# Designing a minibinder against the toxin Doc

The site on the bacterial toxin Doc posed a mixed chemical problem. Its mostly helical surface placed leucines, aromatic rings and a methionine among arginines, lysines and aspartates. A binder had to cover the oily parts without leaving charged groups cut off from both water and a partner.

Target sequence: MYYLTEDDIILLNTFLIKKYSPKEQIDVVEPTSLHMTVESPKQYVFGEELYPSIYLKAANLYRNIVMKHIFHNGNKRTAFMALNVFLRKNSLHLKVDSDEAVEFTVRIATERLEEEEIAKWIERHIE

The starting binder had 71 residues and met Doc through two helices, the loop between them and a C-terminal tail.

Starting sequence: SPYETLIFIARMPKNGFDDAESIKVFYSLIFNVPIEKVTPEAVQMVVDFYKRRKAEGLFDDDDNNAAAKLQ

Structure prediction before any mutation:
């Protein structure tokens, strides 16, 4: 099982701002939230994994980056790319229409979707 | 497979291989190599692989990138 680090997520945010919105500020606004975001998918409760499937781990990572306002800019953009990189490091490939991916990413924030629903969406879009 | 990983790297940047920094970033992330240790040879390998796949018509649907559309 391969996980992203804080530095990986910061690198993605920095890269995505420079490439797609270069006039936006690059900054980690919530460093404690970033730390908890990278640790959360690895957590155990009562000796059992809190997120026992790759899809739940991916959903947890993705949801946290969308919702926790870790960065000054590019949180949704960074969340979606982090999801793709996480899955790929674990030999899974997400294939989804970009308009659908944008809409779903926004729904996570506006509807406060839970990890179980997000995990089902991820799973049905794995090639 | 390393082959499928190279395809994945080649697709992440919207404009492909006109940006060596994009290639270094995704190579670093996927292969767990510090970005400053990504060699020019590694970058060239990805570029050459991308060019071959593109010439073969194997990159369809690459113009729609959710990252470009999100905030």
């Amino acid at each position: 099982m391969y996980y992203l680090t804080e530095d990986d997520i910061i690198l993605l945010n920095t890269f995505l701002i420079k490439k797609y919105s270069p006039k936006e500020q690059i900054d980690v606004v919530e460093p404690t939230s970033l730390h908890m975001t990278v640790e959360s998918p690895k957590q155990y409760v009562f000796g059992e994994e809190l997120y026992p499937s790759i899809y739940l781990k991916a959903a947890n990572l993705y949801r946290n980056i969308v919702m926790k306002h870790i960065f000054h800019n590019g949180n949704k953009r960074t969340a979606f790319m982090a999801l793709n990189v996480f899955l790929r490091k674990n030999s899974l490939h997400l294939k989804v229409d970009s308009d659908e991916a944008v809409e779903f990413t926004v729904r996570i924030a506006t509807e406060r979707l839970e990890e179980e629903e997000i995990a089902k969406w991820i799973e049905r879009h794995i090639e | 497979s390393p082959y499928e990983t190279l395809i994945f790297i080649a697709r992440m940047p919207k404009n492909g291989f006109d940006d060596a920094e994009s290639i270094k970033v995704f190579y670093s992330l996927i292969f767990n190599v510090p970005i400053e240790k990504v060699t020019p040879e590694a970058v060239q390998m990805v570029v050459d692989f991308y060019k071959r796949r593109k010439a073969e018509g194997l990159f369809d649907d690459d113009d729609n990138n959710a990252a470009a559309k999100l905030q």

All structures were computed, and each change in binding reflects how a model judged the interface, with nothing measured. Every mutant was compared with the parent sequence, meaning the best design up to that point.

## The tail and the helical face

K69L replaced a lysine in the binder's tail that formed a salt bridge with Doc's Asp99, hydrogen-bonded to Ser98 and lay against Val102. Predicted affinity was lower. Leucine kept only the Val102 contact, which suggests that the charged tip had been useful.

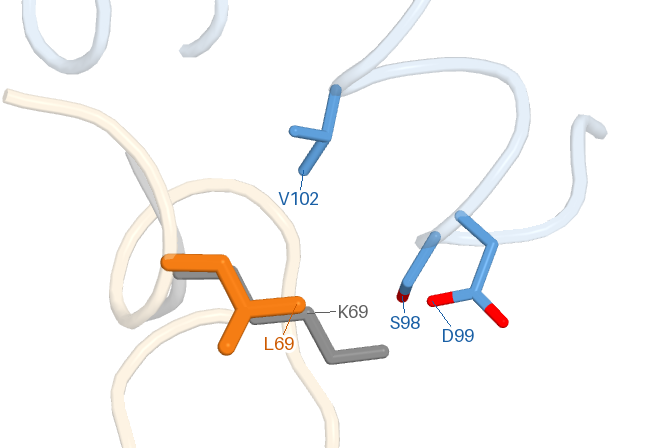
The K69L site, with the old side chain in gray, the new one in orange and Doc's Ser98, Asp99 and Val102 in blue. Throughout, dashed lines are the polar contacts of just the one model drawn; a bond that most other predictions lack is treated as absent in the text.

S22W/L70Y enlarged two binder residues. Ser22 in helix 2 had touched Doc's Phe15, while Leu70 in the tail sat among Doc's Lys76, Arg77, Phe80, Val102 and Thr105. The pair lowered predicted affinity, and the binder could not be placed reliably. Either ring may have been too bulky for its surroundings.

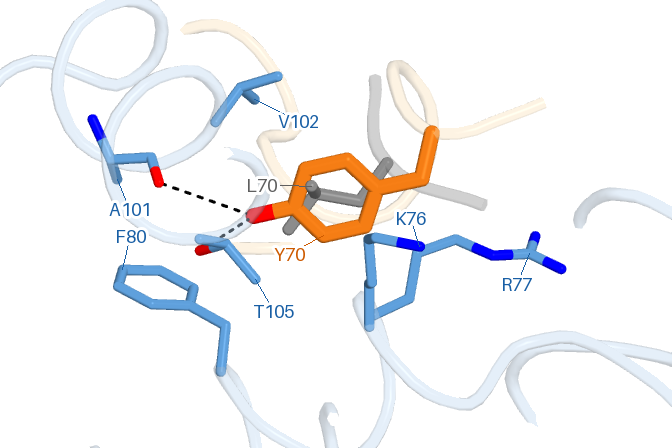
L70Y beside Doc's Lys76, Arg77, Phe80, Ala101, Val102 and Thr105.

Q71G removed the side chain of the binder's last residue, whose backbone hydrogen-bonded to that of Doc's Lys76 and Arg77. Computed affinity fell, and no dependable arrangement emerged. Glycine can make the same backbone bonds, so its greater flexibility may have made the tail harder to hold in place.

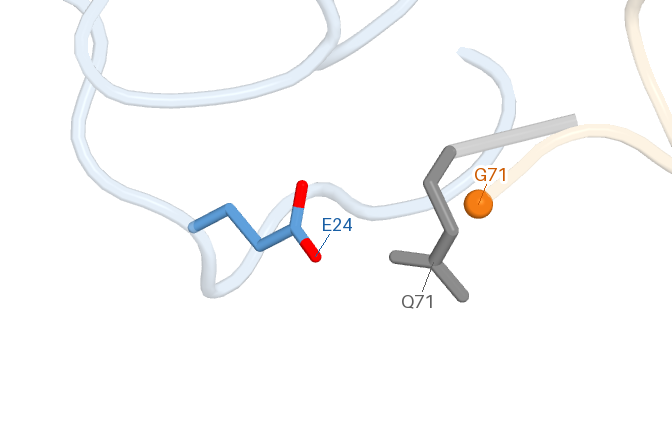
Q71G shown with Doc's Glu24.

M12L/F26Q altered both binder helices. Met12 had rested on Doc's Met81 and Asn84, and Phe26 on Doc's Leu12, Phe15, Met81 and Val85. This mutant had lower predicted affinity and an uncertain position on the target. A polar amide plausibly suited that hydrophobic patch less well than a ring, although M12L could also have contributed.

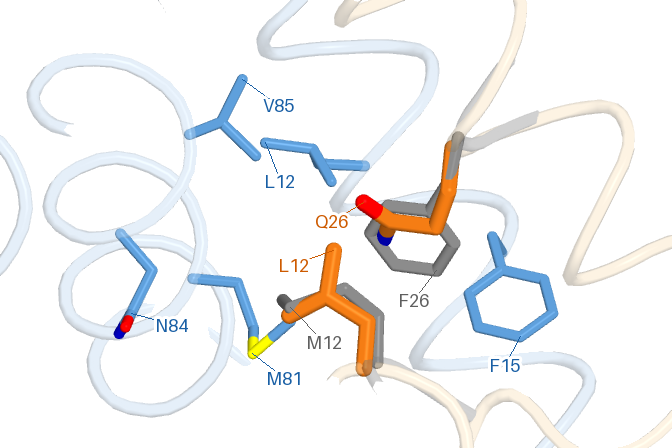
F26Q and M12L with Doc's Leu12, Phe15, Met81, Asn84 and Val85.

N64D/K69L changed the tail's Asn64, which only grazed Doc's Ser98, and again removed the lysine paired with Doc's Asp99. Modelled affinity dropped, with no trustworthy structure to inspect. K69L had been unfavorable alone, so the effect of N64D remained unknown.

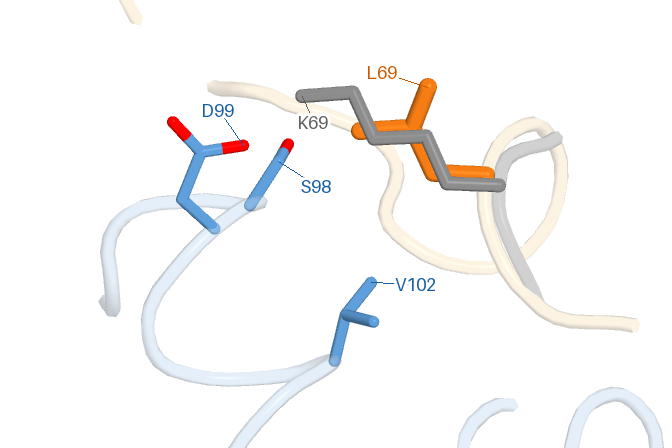
K69L near Doc's Ser98, Asp99 and Val102.

## Helix 1, the connecting loop and the tail

T5D, still made on the starting sequence, replaced a helix 1 threonine that leaned on Doc's Arg88 and hydrogen-bonded to it. Predicted affinity was much higher, and this became the parent sequence. Aspartate kept the packing and formed a salt bridge with Arg88, so charge pairing was the likely reason. The binder's Ile9 also settled against Doc's Asn84, Val85 and Arg88, while its Phe26 lost touch with Doc's Leu12 and Val85.

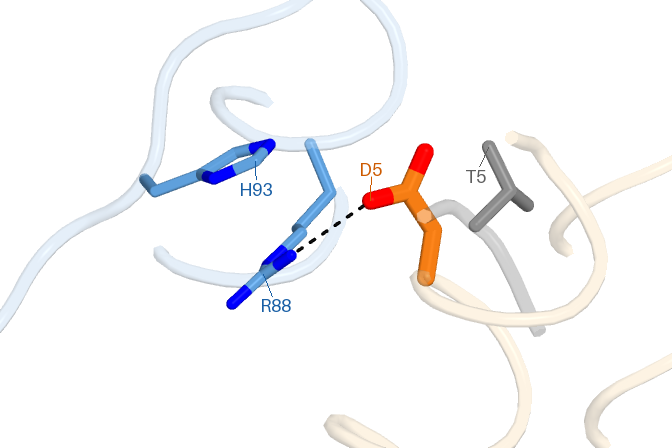
T5D with Doc's Arg88 and His93.

A67G/L70K changed two tail residues whose backbones hydrogen-bonded to Doc's Arg77. Ala67 also touched Doc's Tyr20, and Leu70 occupied the site around Doc's Phe80 and Val102. The result was lower predicted affinity. The binder shifted, leaving Gly67 and Lys70 only brushing Doc's Met81 and Tyr20, respectively. Lysine was probably unwelcome beside Doc's positive Lys76 and Arg77, though glycine may also have loosened the tail.

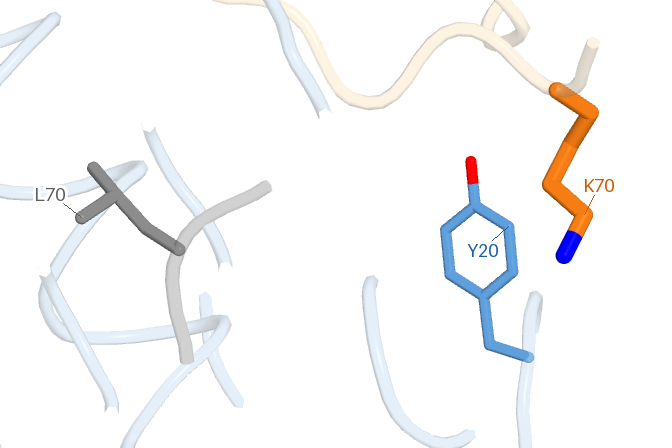
L70K near Doc's Tyr20, with the old binder overlaid on the new pose.

D19Q neutralized an aspartate in the binder's connecting loop that formed a salt bridge with Doc's Lys19. Predicted affinity fell sharply. Glutamine found no lasting contact, and renewed packing by the binder's Phe26 did not compensate. Since the mutation came alone, the lost charge pair was the likeliest cause.

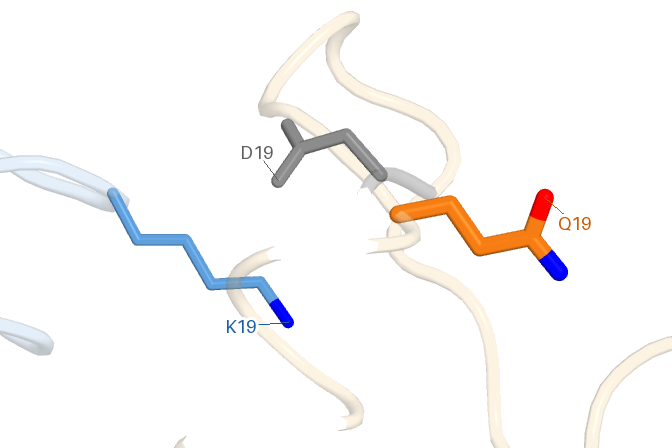
The binder's D19Q beside Doc's Lys19.

A66S/A67L replaced neighboring tail alanines. The first lay against Doc's Phe80 and Ser98, and the second touched Doc's Tyr20 and bonded through its backbone to Arg77. Computed affinity was lower. Ser66 gained a hydrogen bond to Doc's Asp99, while Leu67 took over the Phe80 contact but lost the backbone bond. The larger side chains may have displaced the tail.

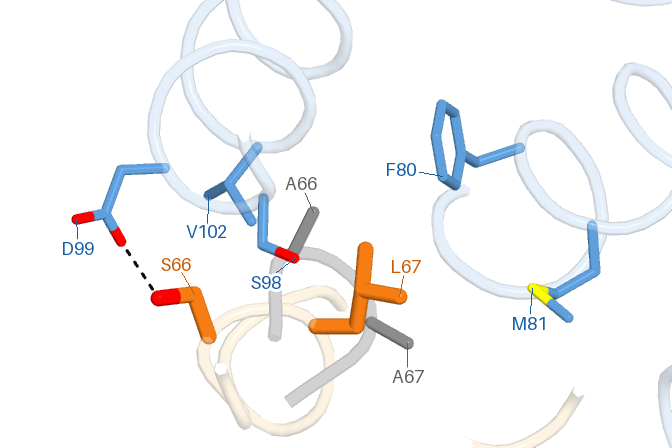
A66S and A67L with Doc's Phe80, Met81, Ser98, Asp99 and Val102, the old binder overlaid on the new pose.

I7V/F17Y changed Ile7 in helix 1 and Phe17 in the connecting loop, neither of which touched Doc consistently. Predicted affinity rose, and both mutations joined T5D in the parent sequence. Neither new residue made a steady contact. Elsewhere, the binder's Glu4 paired with Doc's Arg88, and its Phe8 replaced Ile9 against Doc's Asn84 and Val85. The same rearrangement had appeared in unfavorable mutants, so the contacts did not explain the gain.

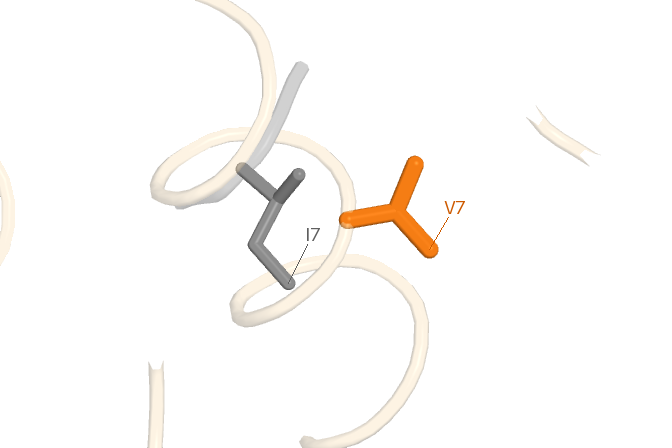
I7V with the old binder overlaid on the new pose and no Doc residue near enough to draw.

M12Q/P13M replaced Met12 of helix 1, which rested on Doc's Met81, and the adjacent proline, which had no regular partner. Modelled affinity was higher, and both mutations were carried forward. Gln12 only skimmed Met81, and Met13 made no lasting contact. However, the binder's Arg11 now reached Doc's His93, its Gly16 backbone bonded to Doc's Lys19, and its Tyr17 lay against Doc's Phe15. Removing a rigid proline may have let the loop settle, but neither mutation was tested alone.

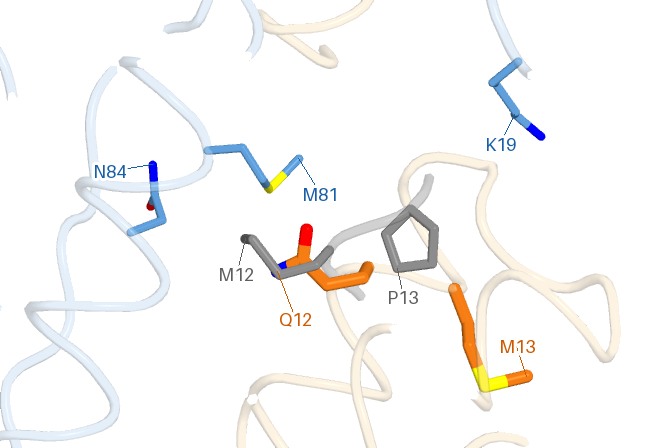
M12Q and P13M with Doc's Lys19, Met81 and Asn84.

## Charge pairs at Doc's Arg88 and Lys95

E4N removed the helix 1 glutamate that formed a salt bridge with Doc's Arg88. Predicted affinity was essentially unchanged, and the parent sequence was kept. Asparagine hardly reached the arginine, but the binder's Asp5 still paired with it, which may have made a second acid dispensable.

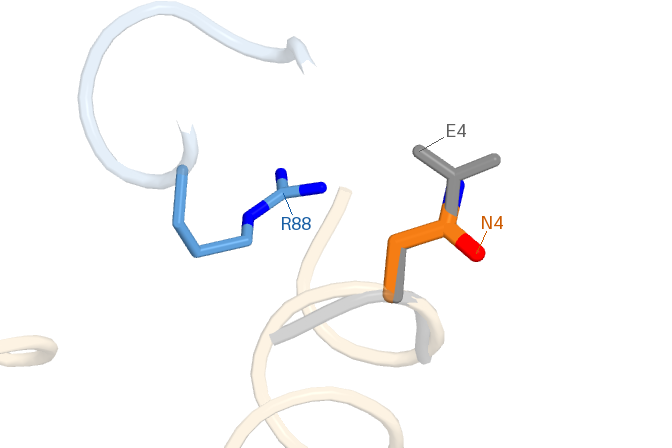
E4N beside Doc's Arg88.

D62T replaced a tail aspartate paired with Doc's Lys95. Computed affinity stayed about level, so the mutation was not retained. Threonine made no steady contact, but the binder's neighboring Asp61 took up the salt bridge, apparently covering the loss.

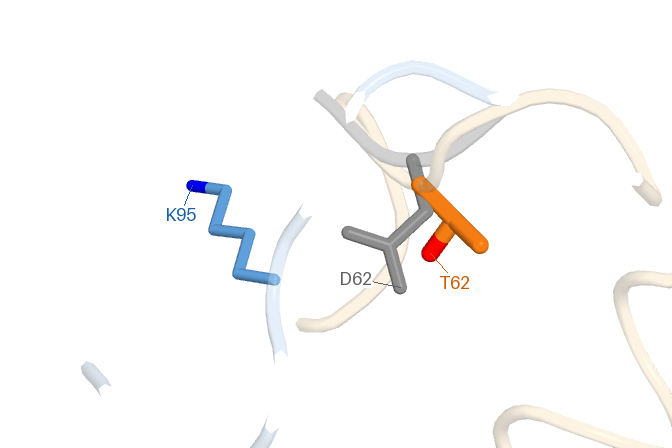
D62T beside Doc's Lys95.

## Helix 2 and the loops

G16Y/L29N changed the loop glycine bonded to Doc's Lys19, along with Leu29 in helix 2. That leucine lay against Doc's Asp8, Leu11, Leu12 and Val85, and its backbone bonded to Doc's Lys89. Predicted affinity was much lower, and the binder's placement became uncertain. Lost hydrophobic packing, a loop that needed glycine's flexibility, or both could have been responsible.

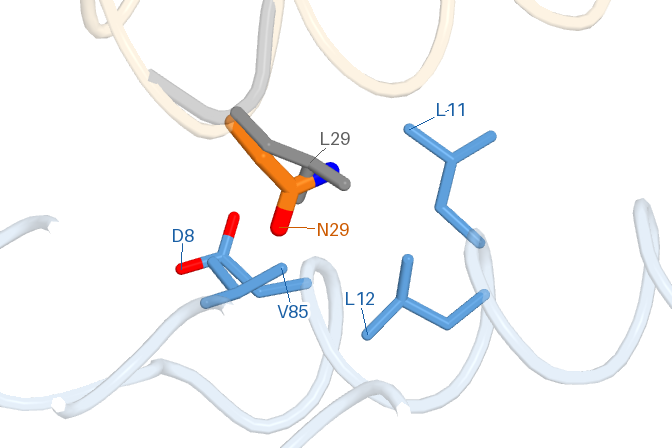
L29N among Doc's Asp8, Leu11, Leu12 and Val85.

R11H/L29N combined the same leucine substitution with a change to Arg11 of helix 1, which touched and hydrogen-bonded to Doc's His93. Again there was a large fall in predicted affinity. His11 lost that contact, while Asn29 kept the backbone bond but no longer reached Doc's Asp8 or Leu11. The shared mutation pointed to Leu29 as important, without isolating it.

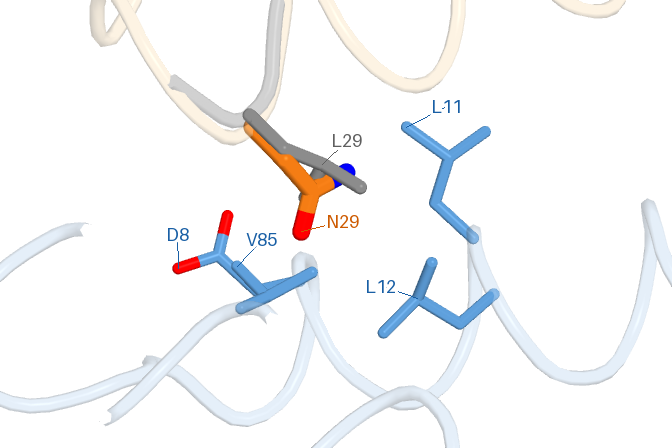
L29N from R11H/L29N, with Doc's Asp8, Leu11, Leu12 and Val85.

I30Y/A67I enlarged Ile30 in helix 2, which touched Doc's Arg88, and Ala67 in the tail, whose backbone bonded to Doc's Arg77. Modelled affinity dropped steeply. Yet Tyr30 added contacts with Doc's Val85 and Lys89, and Ile67 with Doc's Tyr20, Arg77, Phe80 and Met81. Meanwhile, the binder's Phe8 left Doc's Asn84 and Val85, and its Tyr17 left Doc's Leu16. The added bulk may have disturbed packing that mattered more.

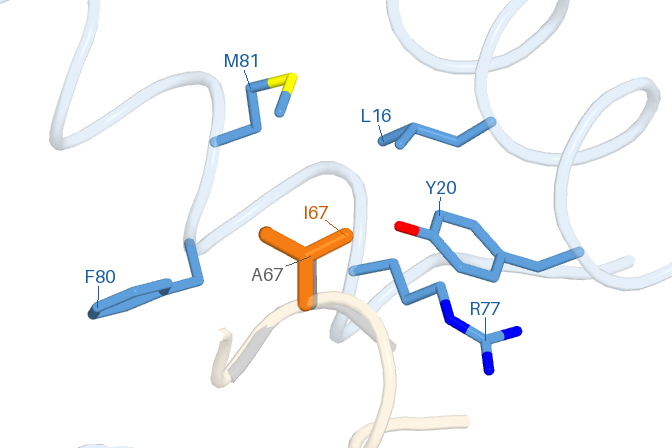
A67I with Doc's Leu16, Tyr20, Arg77, Phe80 and Met81.

Y17L replaced the loop tyrosine, which by now lay across Doc's Phe15, Leu16, Lys19, Tyr20 and Met81 and hydrogen-bonded to Tyr20. Little changed in predicted affinity, and the parent sequence stood. Leucine still met Phe15, Lys19 and Tyr20, suggesting that hydrophobic cover there was enough without the hydrogen bond.

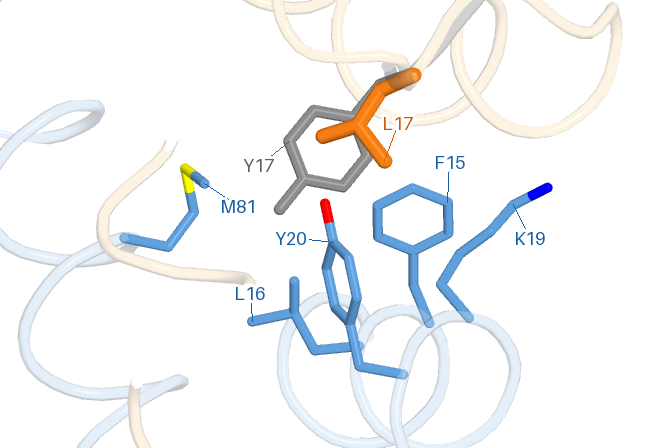
Y17L with Doc's Phe15, Leu16, Lys19, Tyr20 and Met81.

L29E/N64Q changed the helix 2 leucine facing Doc's Asp8, Leu11, Leu12 and Val85, and the tail asparagine that grazed Doc's Ser98. Predicted affinity came out lower. Glu29 lost the Val85 contact and brought its negative charge close to Asp8, while Gln64 made only glancing contacts. Repulsion was a plausible cause, although the binder's Arg11 also parted from Doc's His93.

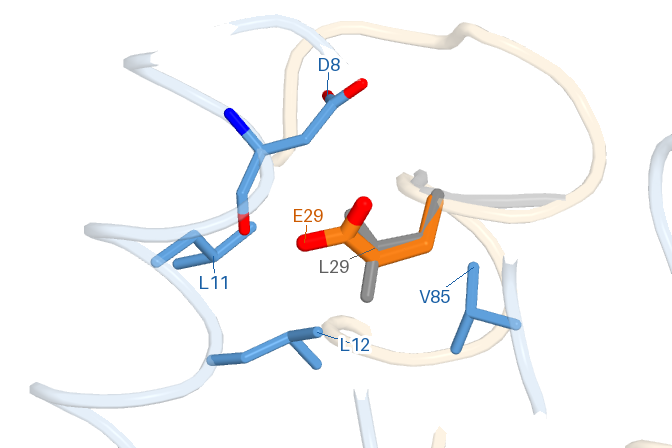
L29E among Doc's Asp8, Leu11, Leu12 and Val85.

## The whole interface

The best design carried T5D/I7V/M12Q/P13M/F17Y and had much higher predicted affinity than the starting binder, with a confidently modelled interface.

Final sequence: SPYEDLVFIARQMKNGYDDAESIKVFYSLIFNVPIEKVTPEAVQMVVDFYKRRKAEGLFDDDDNNAAAKLQ

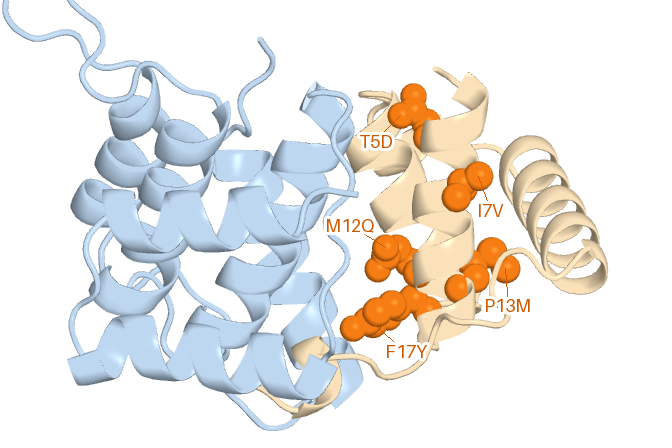
The final complex, with Doc in pale blue, the binder in pale orange and the side chains that differ from the start as orange spheres.

The predictions favored acidic binder residues at position 5, facing Doc's Arg88, and position 19, facing Doc's Lys19, along with lysine at 69, facing Doc's Asp99. Single mutations supported each preference. The acids at binder positions 4 and 62 were individually dispensable, probably because a neighbor could serve the same partner.

On helix 2, the predictions favored hydrophobic Phe26 and Leu29 over Doc's Leu11, Leu12, Phe15, Met81 and Val85. In the tail, they favored alanines at 66 and 67 and leucine at 70. These preferences came from paired mutations and were less certain. Tyrosine and leucine served about equally at loop position 17, and the gains from I7V/F17Y and M12Q/P13M showed that residues with little direct contact were worth varying.

The changes to avoid, by these predictions, were neutralizing the binder's Asp19, placing polar or charged side chains on the hydrophobic face of helix 2, and introducing glycine or extra bulk where the tail's backbone met Doc's Lys76 and Arg77.